The starting design is an antibody Fv modelled against a largely helical patch of a halobacterial output domain-containing protein.

Target sequence: MGEDTQASDGHGSDLTTIHFQRAYDWSATPPSIATVTALGTVTGIDPTELAIELETTLYDHVDPDALDGLVRDQKPEQVTVSFTFDRYRILFEGDELTVRSHDR

Starting design: VH: QVQLQESGPGLVKPSQTLSLTCSFSGFSLSAPGAGVGWIRQPSGKGLEWLAHIYWDDKKDYNPSLKSRLTISKDTSKNQVSLKITSVTAADTAVYFCAHYELTFLKLSYWGQGTLVTVSS VL: DIQMTQSTSSLSASVGDRVTITCRASQSINNRLNWYQQKPGKAVKLLIYYGKNLQSGVPSRFSGSGSGTDYTLTISSLQQEDFATYFCQQSYSFSPTFGQGTKLEIK

The predicted pose of the binder on its target:
């Protein structure tokens, strides 16, 4: 059993390719900001220019305050948050943020 | 509570450099997603955005003024500075600094402004 | 640059009136539109962000609406303290721009 971080059942990479996976201290970095900066890393676009280049914002997909509350204020091991942003799937599990491909 | 205060020279002679300082409290410019903006307002006129500086030291400038503007920060002192070179009477205005929040794309809290007059 | 136009530069109204202030963008800005209030000698105050969201501490008589290029700030029952100049501002581009302002005068 290798340390393969792919989220698929081990067969497909196009639909389940992990572009970004990192652990955070949610008391130091709000989940909403982590999402925007992770998308900046994945896309190569500066976080302050994402809205222009992608023609969408985080706010168009999820309320940033609500996201922060769900991930920071709940017992992390009991709550998983997932949503779609453009062609990506955003996943919060415990202290980890994962950005992967999403087949729309 | 977020508070910002501008300080500046009050009076500057033409062709000199105008230096402004924004001192703030209630947020840290080292925090991801935070920024500070500068906006000015000539007497009886509208608001003109000048520059943003962000937590990661990225800087955005008003394109029509970019060649004369320099923004910088001192995160340990909770201060942001703006310099405007080669000033003219057209630079006479009230200058504001404001807290920028990236996730909401808003200038959430502003200082009271400081008047700068460019005159011989 | 995205130009923001407030077609009315000055508006007179009485306490208790419903007031609307309009703002038009030179292109669609997808609700990335903020409203600010300015009173002489005071810090500028954010009222509405992202088209319709009320900033904390702002009275509920203020509301924002609109989409695309056309946006409106509404004060449902004008109070004496609402005498001020109101600016719209687009946050669609990295270079924000403001409308020219609408001065609200109370009779």
């Amino acid at each position: 059993m290798g340390e393969d971080t792919q989220a698929s059942d081990g067969h497909g990479s196009d639909l389940t390719t992990i572009h970004f996976q990192r652990a955070y201290d949610w008391s130091a970095t709000p989940p909403s900001i982590a999402t925007v900066t992770a998308l900046g890393t994945v896309t190569g676009i500066d976080p302050t220019e994402l809205a222009i280049e992608l023609e969408t914002t985080l706010y168009d997909h999820v309320d940033p305050d609500a996201l922060d509350g769900l991930v920071r204020d709940q017992k992390p091991e009991q709550v998983t948050v997932s949503f779609t942003f453009d062609r990506y799937r955003i996943l919060f599990e415990g202290d980890e943020l994962t950005v992967r491909s999403h087949d729309r | 509570q977020v508070q910002l205060q501008e300080s500046g020279p009050g009076l500057v002679k033409p062709s000199q450099t105008l230096s402004l300082t924004c001192s703030f409290s209630g947020f840290s410019l080292s925090a991801p997603g935070a920024g500070v903006g500068w906006i000015r307002q000539p007497s009886g006129k509208g608001l003109e955005w000048l520059a943003h500086i962000y937590w990661d030291d990225k800087k955005d400038y008003n394109p029509s003024l970019k060649s004369r503007l320099t923004i910088s920060k001192d995160t340990s002192k909770n201060q942001v500075s703006l310099k405007i070179t080669s000033v003219t009477a057209a630079d006479t205005a009230v200058y504001f600094c404001a807290h920028y929040e990236l996730t909401f794309l808003k200038l959430s809290y502003w200082g009271q402004g400081t008047l700068v007059t460019v005159s011989s | 640059d995205i130009q923001m136009t407030q077609s009315t530069s000055s508006l007179s109204a009485s306490v208790g009136d419903r007031v609307t202030i309009t703002c038009r963008a030179s292109q669609s800005i997808n609700n990335r539109l903020n409203w600010y209030q300015q009173k002489p000698g005071k810090a500028v105050k954010l009222l509405i962000y992202y088209g319709k969201n009320l900033q904390s501490g702002v009275p509920s008589r203020f509301s924002g609406s609109g989409s695309g290029t056309d946006y409106t700030l509404t004060i449902s029952s004008l109070q004496q303290e609402d005498f001020a100049t109101y600016f719209c501002q687009q946050s669609y581009s990295f270079s924000p721009t403001f409308g020219q302002g609408t001065k609200l005068e109370i009779k």

Binder residues carry the label HC (heavy chain) or LC (light chain), and numbering runs sequentially along each chain. All structures and binding effects here are computed, and confirming them would take experiments.

In CDR-H2, HC Tyr54 rests against target Thr48, while HC Asp56 lies near the similarly charged target Asp46. HC Lys58 touches that same aspartate, hydrogen-bonds to target Thr48 and forms a salt bridge with target Glu49. In CDR-H3, HC Leu102 meets target Thr48, HC Thr103 meets target Ser32 and Pro64, and HC Phe104 lies against target Tyr59, Pro64 and Asp65. LC Arg32, Tyr50 and Asn53 gather around target Thr57, Tyr59 and Asp60, and LC Phe94 touches target Ile52.

Each mutant is made from, and compared with, the best design so far, called the incumbent.

## Mutant 1: LC position 50

LC p.Tyr50Thr ranks lower than the starting design. This CDR-L2 tyrosine hydrogen-bonds to target Thr57 and Asp60 and leans on target Tyr59. Threonine keeps a hydroxyl but is probably too short to reach the same partners, although its position cannot be modelled reliably.

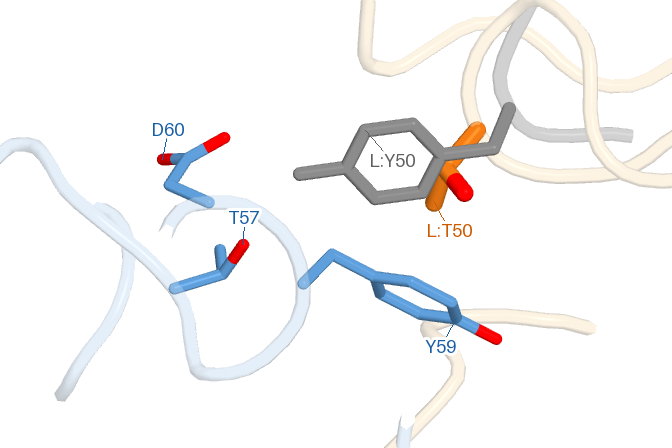
LC p.Tyr50Thr, with the old side chain in gray, the new one in orange and target Thr57, Tyr59 and Asp60 in blue. Each close-up shows one of several predicted models, with close polar atoms joined by dashes; the description keeps to bonds found in a majority of the models.

## Mutant 2: LC position 94

With LC p.Phe94Leu, predicted affinity is far higher, and the mutant becomes the incumbent. Leucine preserves this CDR-L3 position's contact with target Ile52 and adds one with target Glu49. A smaller, branched side chain may settle against this helix more comfortably than a flat ring.

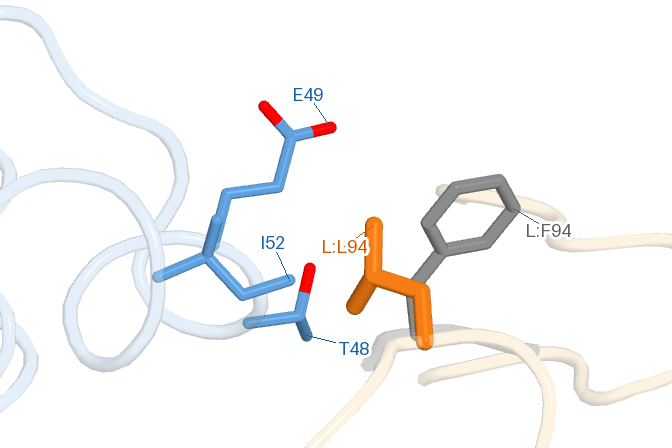
LC p.Phe94Leu beside target Thr48, Glu49 and Ile52.

## Mutant 3: HC position 103

HC p.Thr103Leu gives a better predicted binder and is carried forward. In the incumbent, this CDR-H3 threonine touches target Ser32, Ile33 and Pro64; leucine exchanges the last of these for target Val36. Its larger nonpolar surface plausibly suits the isoleucine and valine, outweighing a lost contact between HC Phe104 and target Asp65.

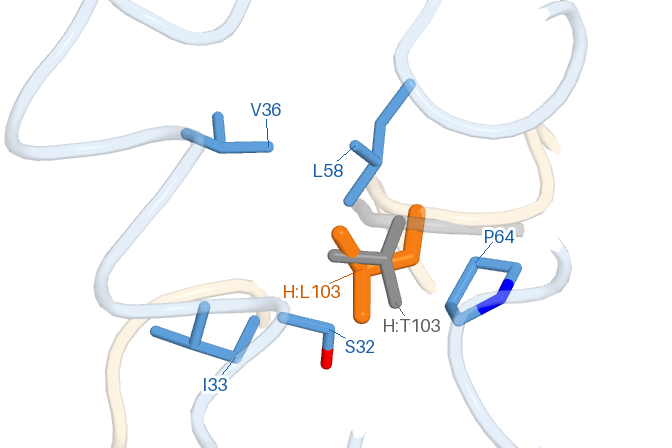
HC p.Thr103Leu among target Ser32, Ile33, Val36, Leu58 and Pro64.

## Mutant 4: HC position 32

HC p.Pro32Phe, in CDR-H1, ranks lower. Proline touches only target Ile33, whereas phenylalanine also reaches target Val36 and Pro47. Other contacts appear elsewhere, but HC Leu103 loses its hold on target Ser32 and Ile33, suggesting that the ring competes with a useful neighbor.

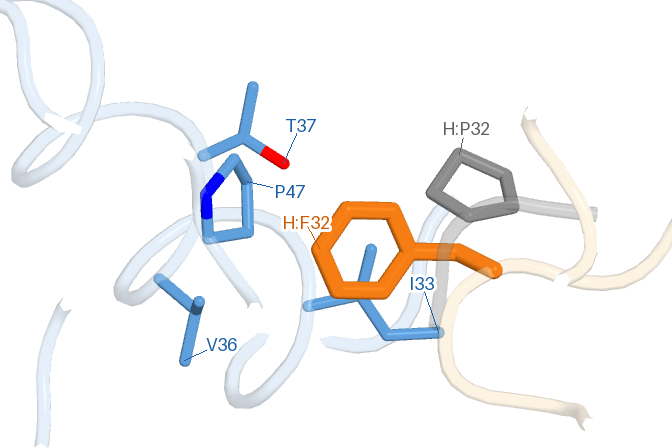
HC p.Pro32Phe with target Ile33, Val36, Thr37 and Pro47.

## Mutant 5: HC position 58

After HC p.Lys58Asp, predicted affinity is far lower. The hydrogen bond to target Thr48 survives, but the salt bridge to target Glu49 is gone. A negative charge now sits beside target Asp46 and Glu49, probably turning attraction into repulsion.

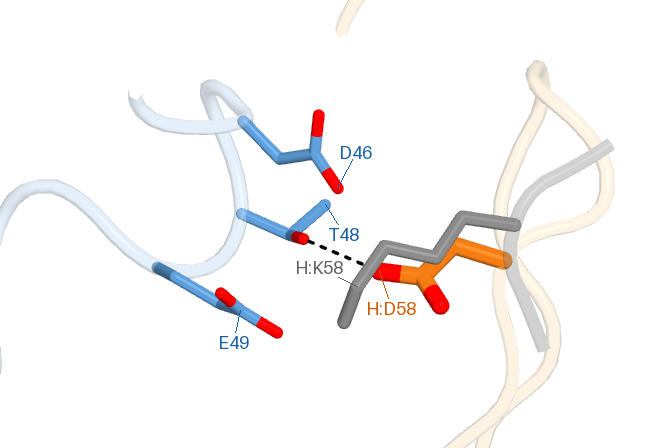
HC p.Lys58Asp facing target Asp46, Thr48 and Glu49.

## Mutant 6: HC position 58

HC p.Lys58Arg yields a much poorer predicted binder. Arginine retains the lysine's interactions and even adds a salt bridge to target Asp46, so the contacts do not explain the result. Positive charge alone appears insufficient here.

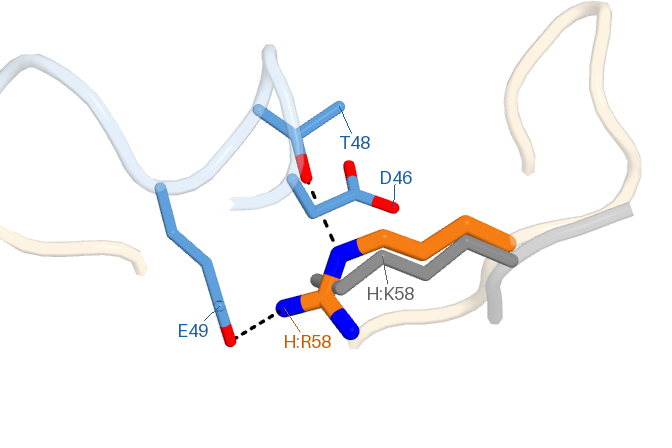
HC p.Lys58Arg facing target Asp46, Thr48 and Glu49.

## Mutant 7: LC position 96

The swap LC p.Pro96Ala lowers predicted affinity. Neither residue makes lasting contact with the target, yet nearby LC Leu94 comes away from target Glu49. Proline restricts the backbone and may hold CDR-L3 in a shape that presents the leucine well.

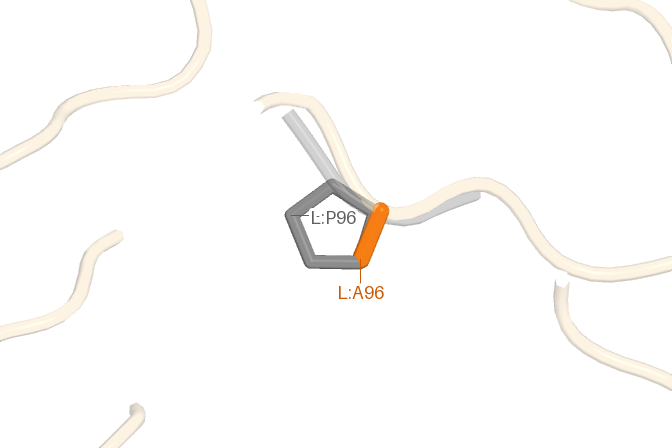
LC p.Pro96Ala, with no target residue near enough to be drawn.

## Mutant 8: LC position 32

LC p.Arg32Phe ranks far below the incumbent. This CDR-L1 arginine forms a salt bridge with target Asp60, which an uncharged ring cannot replace. That loss is a likely cause, though where the phenylalanine settles is uncertain.

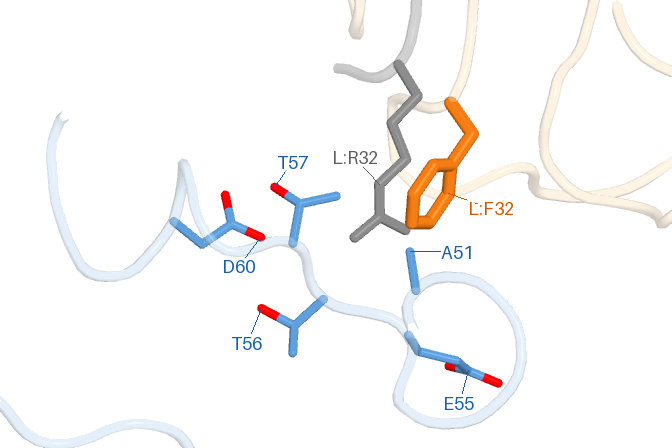
LC p.Arg32Phe near target Ala51, Glu55, Thr56, Thr57 and Asp60.

## Mutant 9: LC position 92

LC p.Tyr92Phe leaves predicted affinity essentially unchanged, and the incumbent stays. Either ring at this CDR-L3 position only grazes target Ile52, so the tyrosine's hydroxyl seems to contribute little.

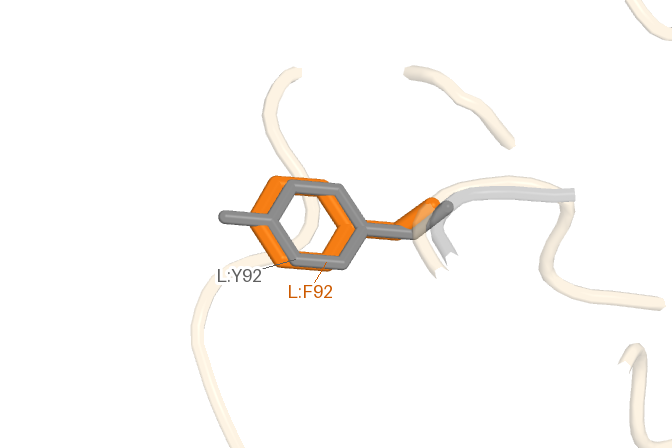
LC p.Tyr92Phe, with no target residue within drawing range.

## Mutant 10: HC position 56

HC p.Asp56Asn ranks higher and becomes the incumbent, retaining LC Leu94 and HC Leu103. The aspartate holds a negative charge close to target Asp46. Asparagine is similar in size but neutral, and its amide hydrogen-bonds to that residue, apparently converting a repulsive pairing into a favorable one.

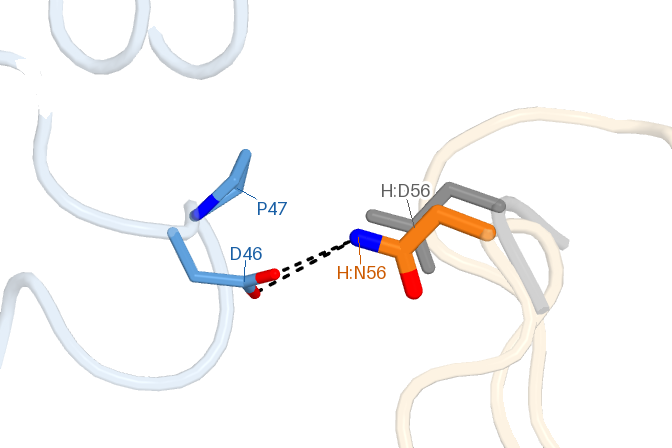
HC p.Asp56Asn beside target Asp46 and Pro47.

## Mutant 11: LC position 50

LC p.Tyr50Trp makes a poorer predicted binder. Tryptophan lies against target Thr57 and Tyr59 but lacks the tyrosine's hydrogen bonds to target Thr57 and Asp60. Elsewhere, HC Asp60 comes near target Glu49, another negative charge. Taken with the threonine swap, this suggests that the position needs both the reach of a ring and a well-placed hydroxyl.

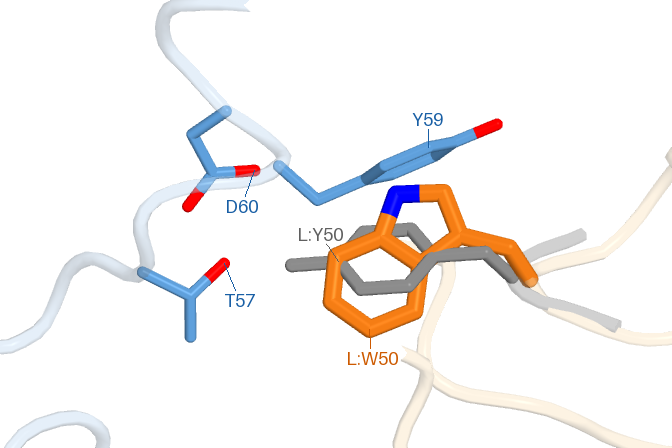
LC p.Tyr50Trp with target Thr57, Tyr59 and Asp60.

## Mutant 12: HC position 55

With HC p.Trp55Val, predicted affinity is much lower. The CDR-H2 tryptophan covers target Pro47 and Thr48, while valine keeps no consistent contact. The broad indole surface is probably what is missed, and a new contact between LC Tyr49 and target Tyr59 does not compensate.

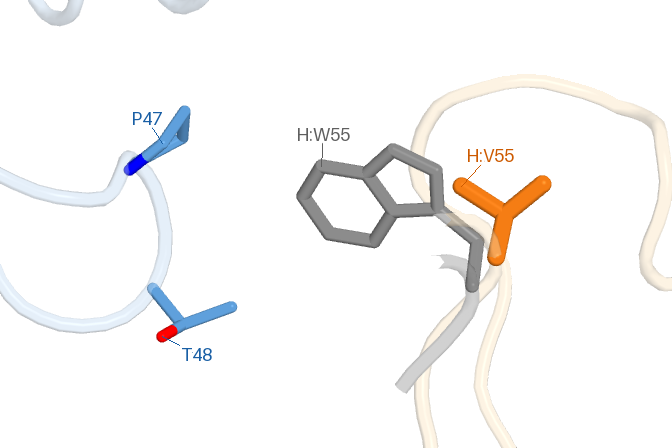
HC p.Trp55Val next to target Pro47 and Thr48.

## Mutant 13: LC position 32

LC p.Arg32His ranks far lower. The salt bridge to target Asp60 disappears, and histidine, shorter and mostly neutral, merely brushes target Thr57. Like the phenylalanine swap, this points to a need for a long, positively charged side chain.

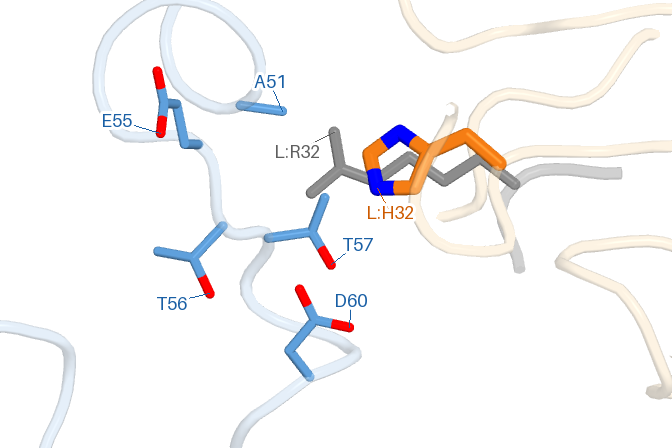
LC p.Arg32His near target Ala51, Glu55, Thr56, Thr57 and Asp60.

## Mutant 14: HC position 58

The HC p.Lys58Thr mutant is a poorer predicted binder. Threonine hydrogen-bonds to target Asp46 but gives up the hydrogen bond to target Thr48 and the salt bridge to target Glu49. Since aspartate and arginine also rank lower, lysine may offer a particular combination of charge, reach and slender shape.

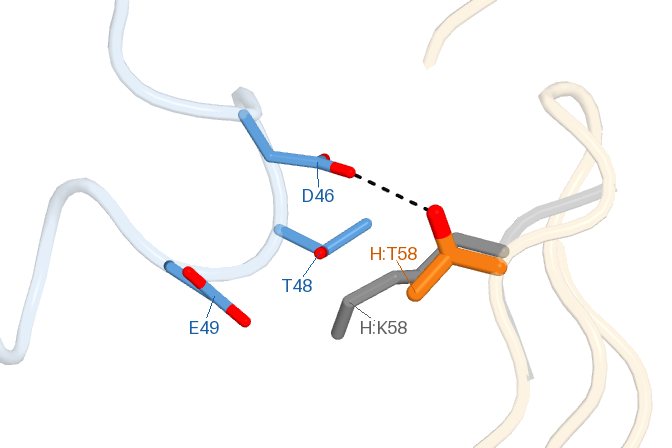
HC p.Lys58Thr facing target Asp46, Thr48 and Glu49.

## Mutant 15: HC position 33

For HC p.Gly33His, in CDR-H1, predicted affinity is lower. Glycine scarcely reaches target Ile33; histidine lies against target Ile33, Val36 and Pro47 and hydrogen-bonds to target Thr37. However, HC Trp55 leaves target Thr48, HC Asn56 loses its hydrogen bond, and HC Lys58 shifts its packing from target Glu49 to Thr48. The added bulk seems to unsettle CDR-H2.

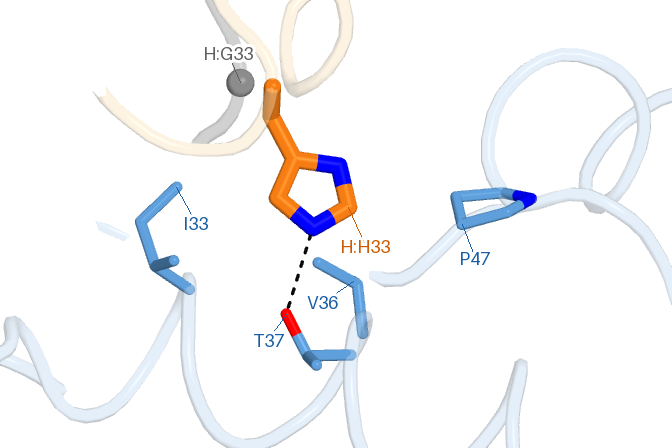
HC p.Gly33His with target Ile33, Val36, Thr37 and Pro47.

## What the predictions favor

The best design of the series is mutant 10, which carries LC p.Phe94Leu + HC p.Thr103Leu + HC p.Asp56Asn. It ranks far higher than the starting design, and its interface is modelled with confidence.

Final design: VH: QVQLQESGPGLVKPSQTLSLTCSFSGFSLSAPGAGVGWIRQPSGKGLEWLAHIYWNDKKDYNPSLKSRLTISKDTSKNQVSLKITSVTAADTAVYFCAHYELLFLKLSYWGQGTLVTVSS VL: DIQMTQSTSSLSASVGDRVTITCRASQSINNRLNWYQQKPGKAVKLLIYYGKNLQSGVPSRFSGSGSGTDYTLTISSLQQEDFATYFCQQSYSLSPTFGQGTKLEIK

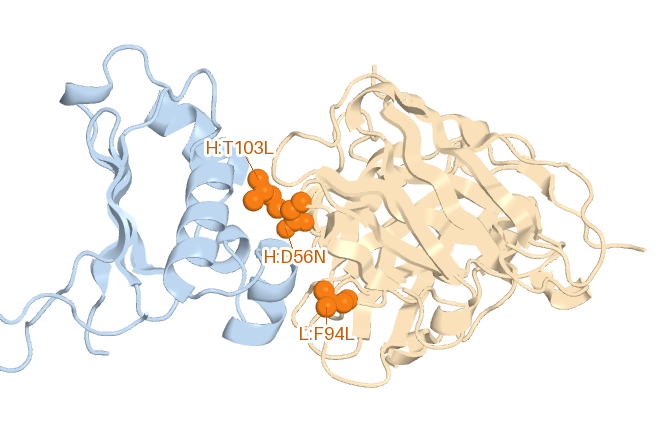
The final complex, with the target in pale blue, the binder in pale orange and side chains that differ from the start as orange spheres.

Around target Asp46, Thr48 and Glu49, the predictions favor lysine specifically at HC 58 and a neutral hydrogen-bond donor at HC 56. The adjoining surface of target Pro47 and Thr48 suits a broad ring at HC 55, accompanied by HC Tyr54 and Leu102. Around target Thr57, Tyr59 and Asp60, the preferred partners are a salt-bridging arginine at LC 32 and a hydrogen-bonding tyrosine at LC 50, with further contacts from LC Asn53 and HC Phe104.

Medium-sized nonpolar side chains complete the fit: leucine at LC 94 against target Glu49 and Ile52, and at HC 103 against target Ser32, Ile33 and, in the final model, Pro64. Proline at LC 96 appears to help indirectly.

The predictions disfavor acidic side chains facing target Asp46 and Glu49, rings that sacrifice polar bonds to target Asp60, and extra bulk at HC 32 or 33, where new contacts come at the expense of existing ones.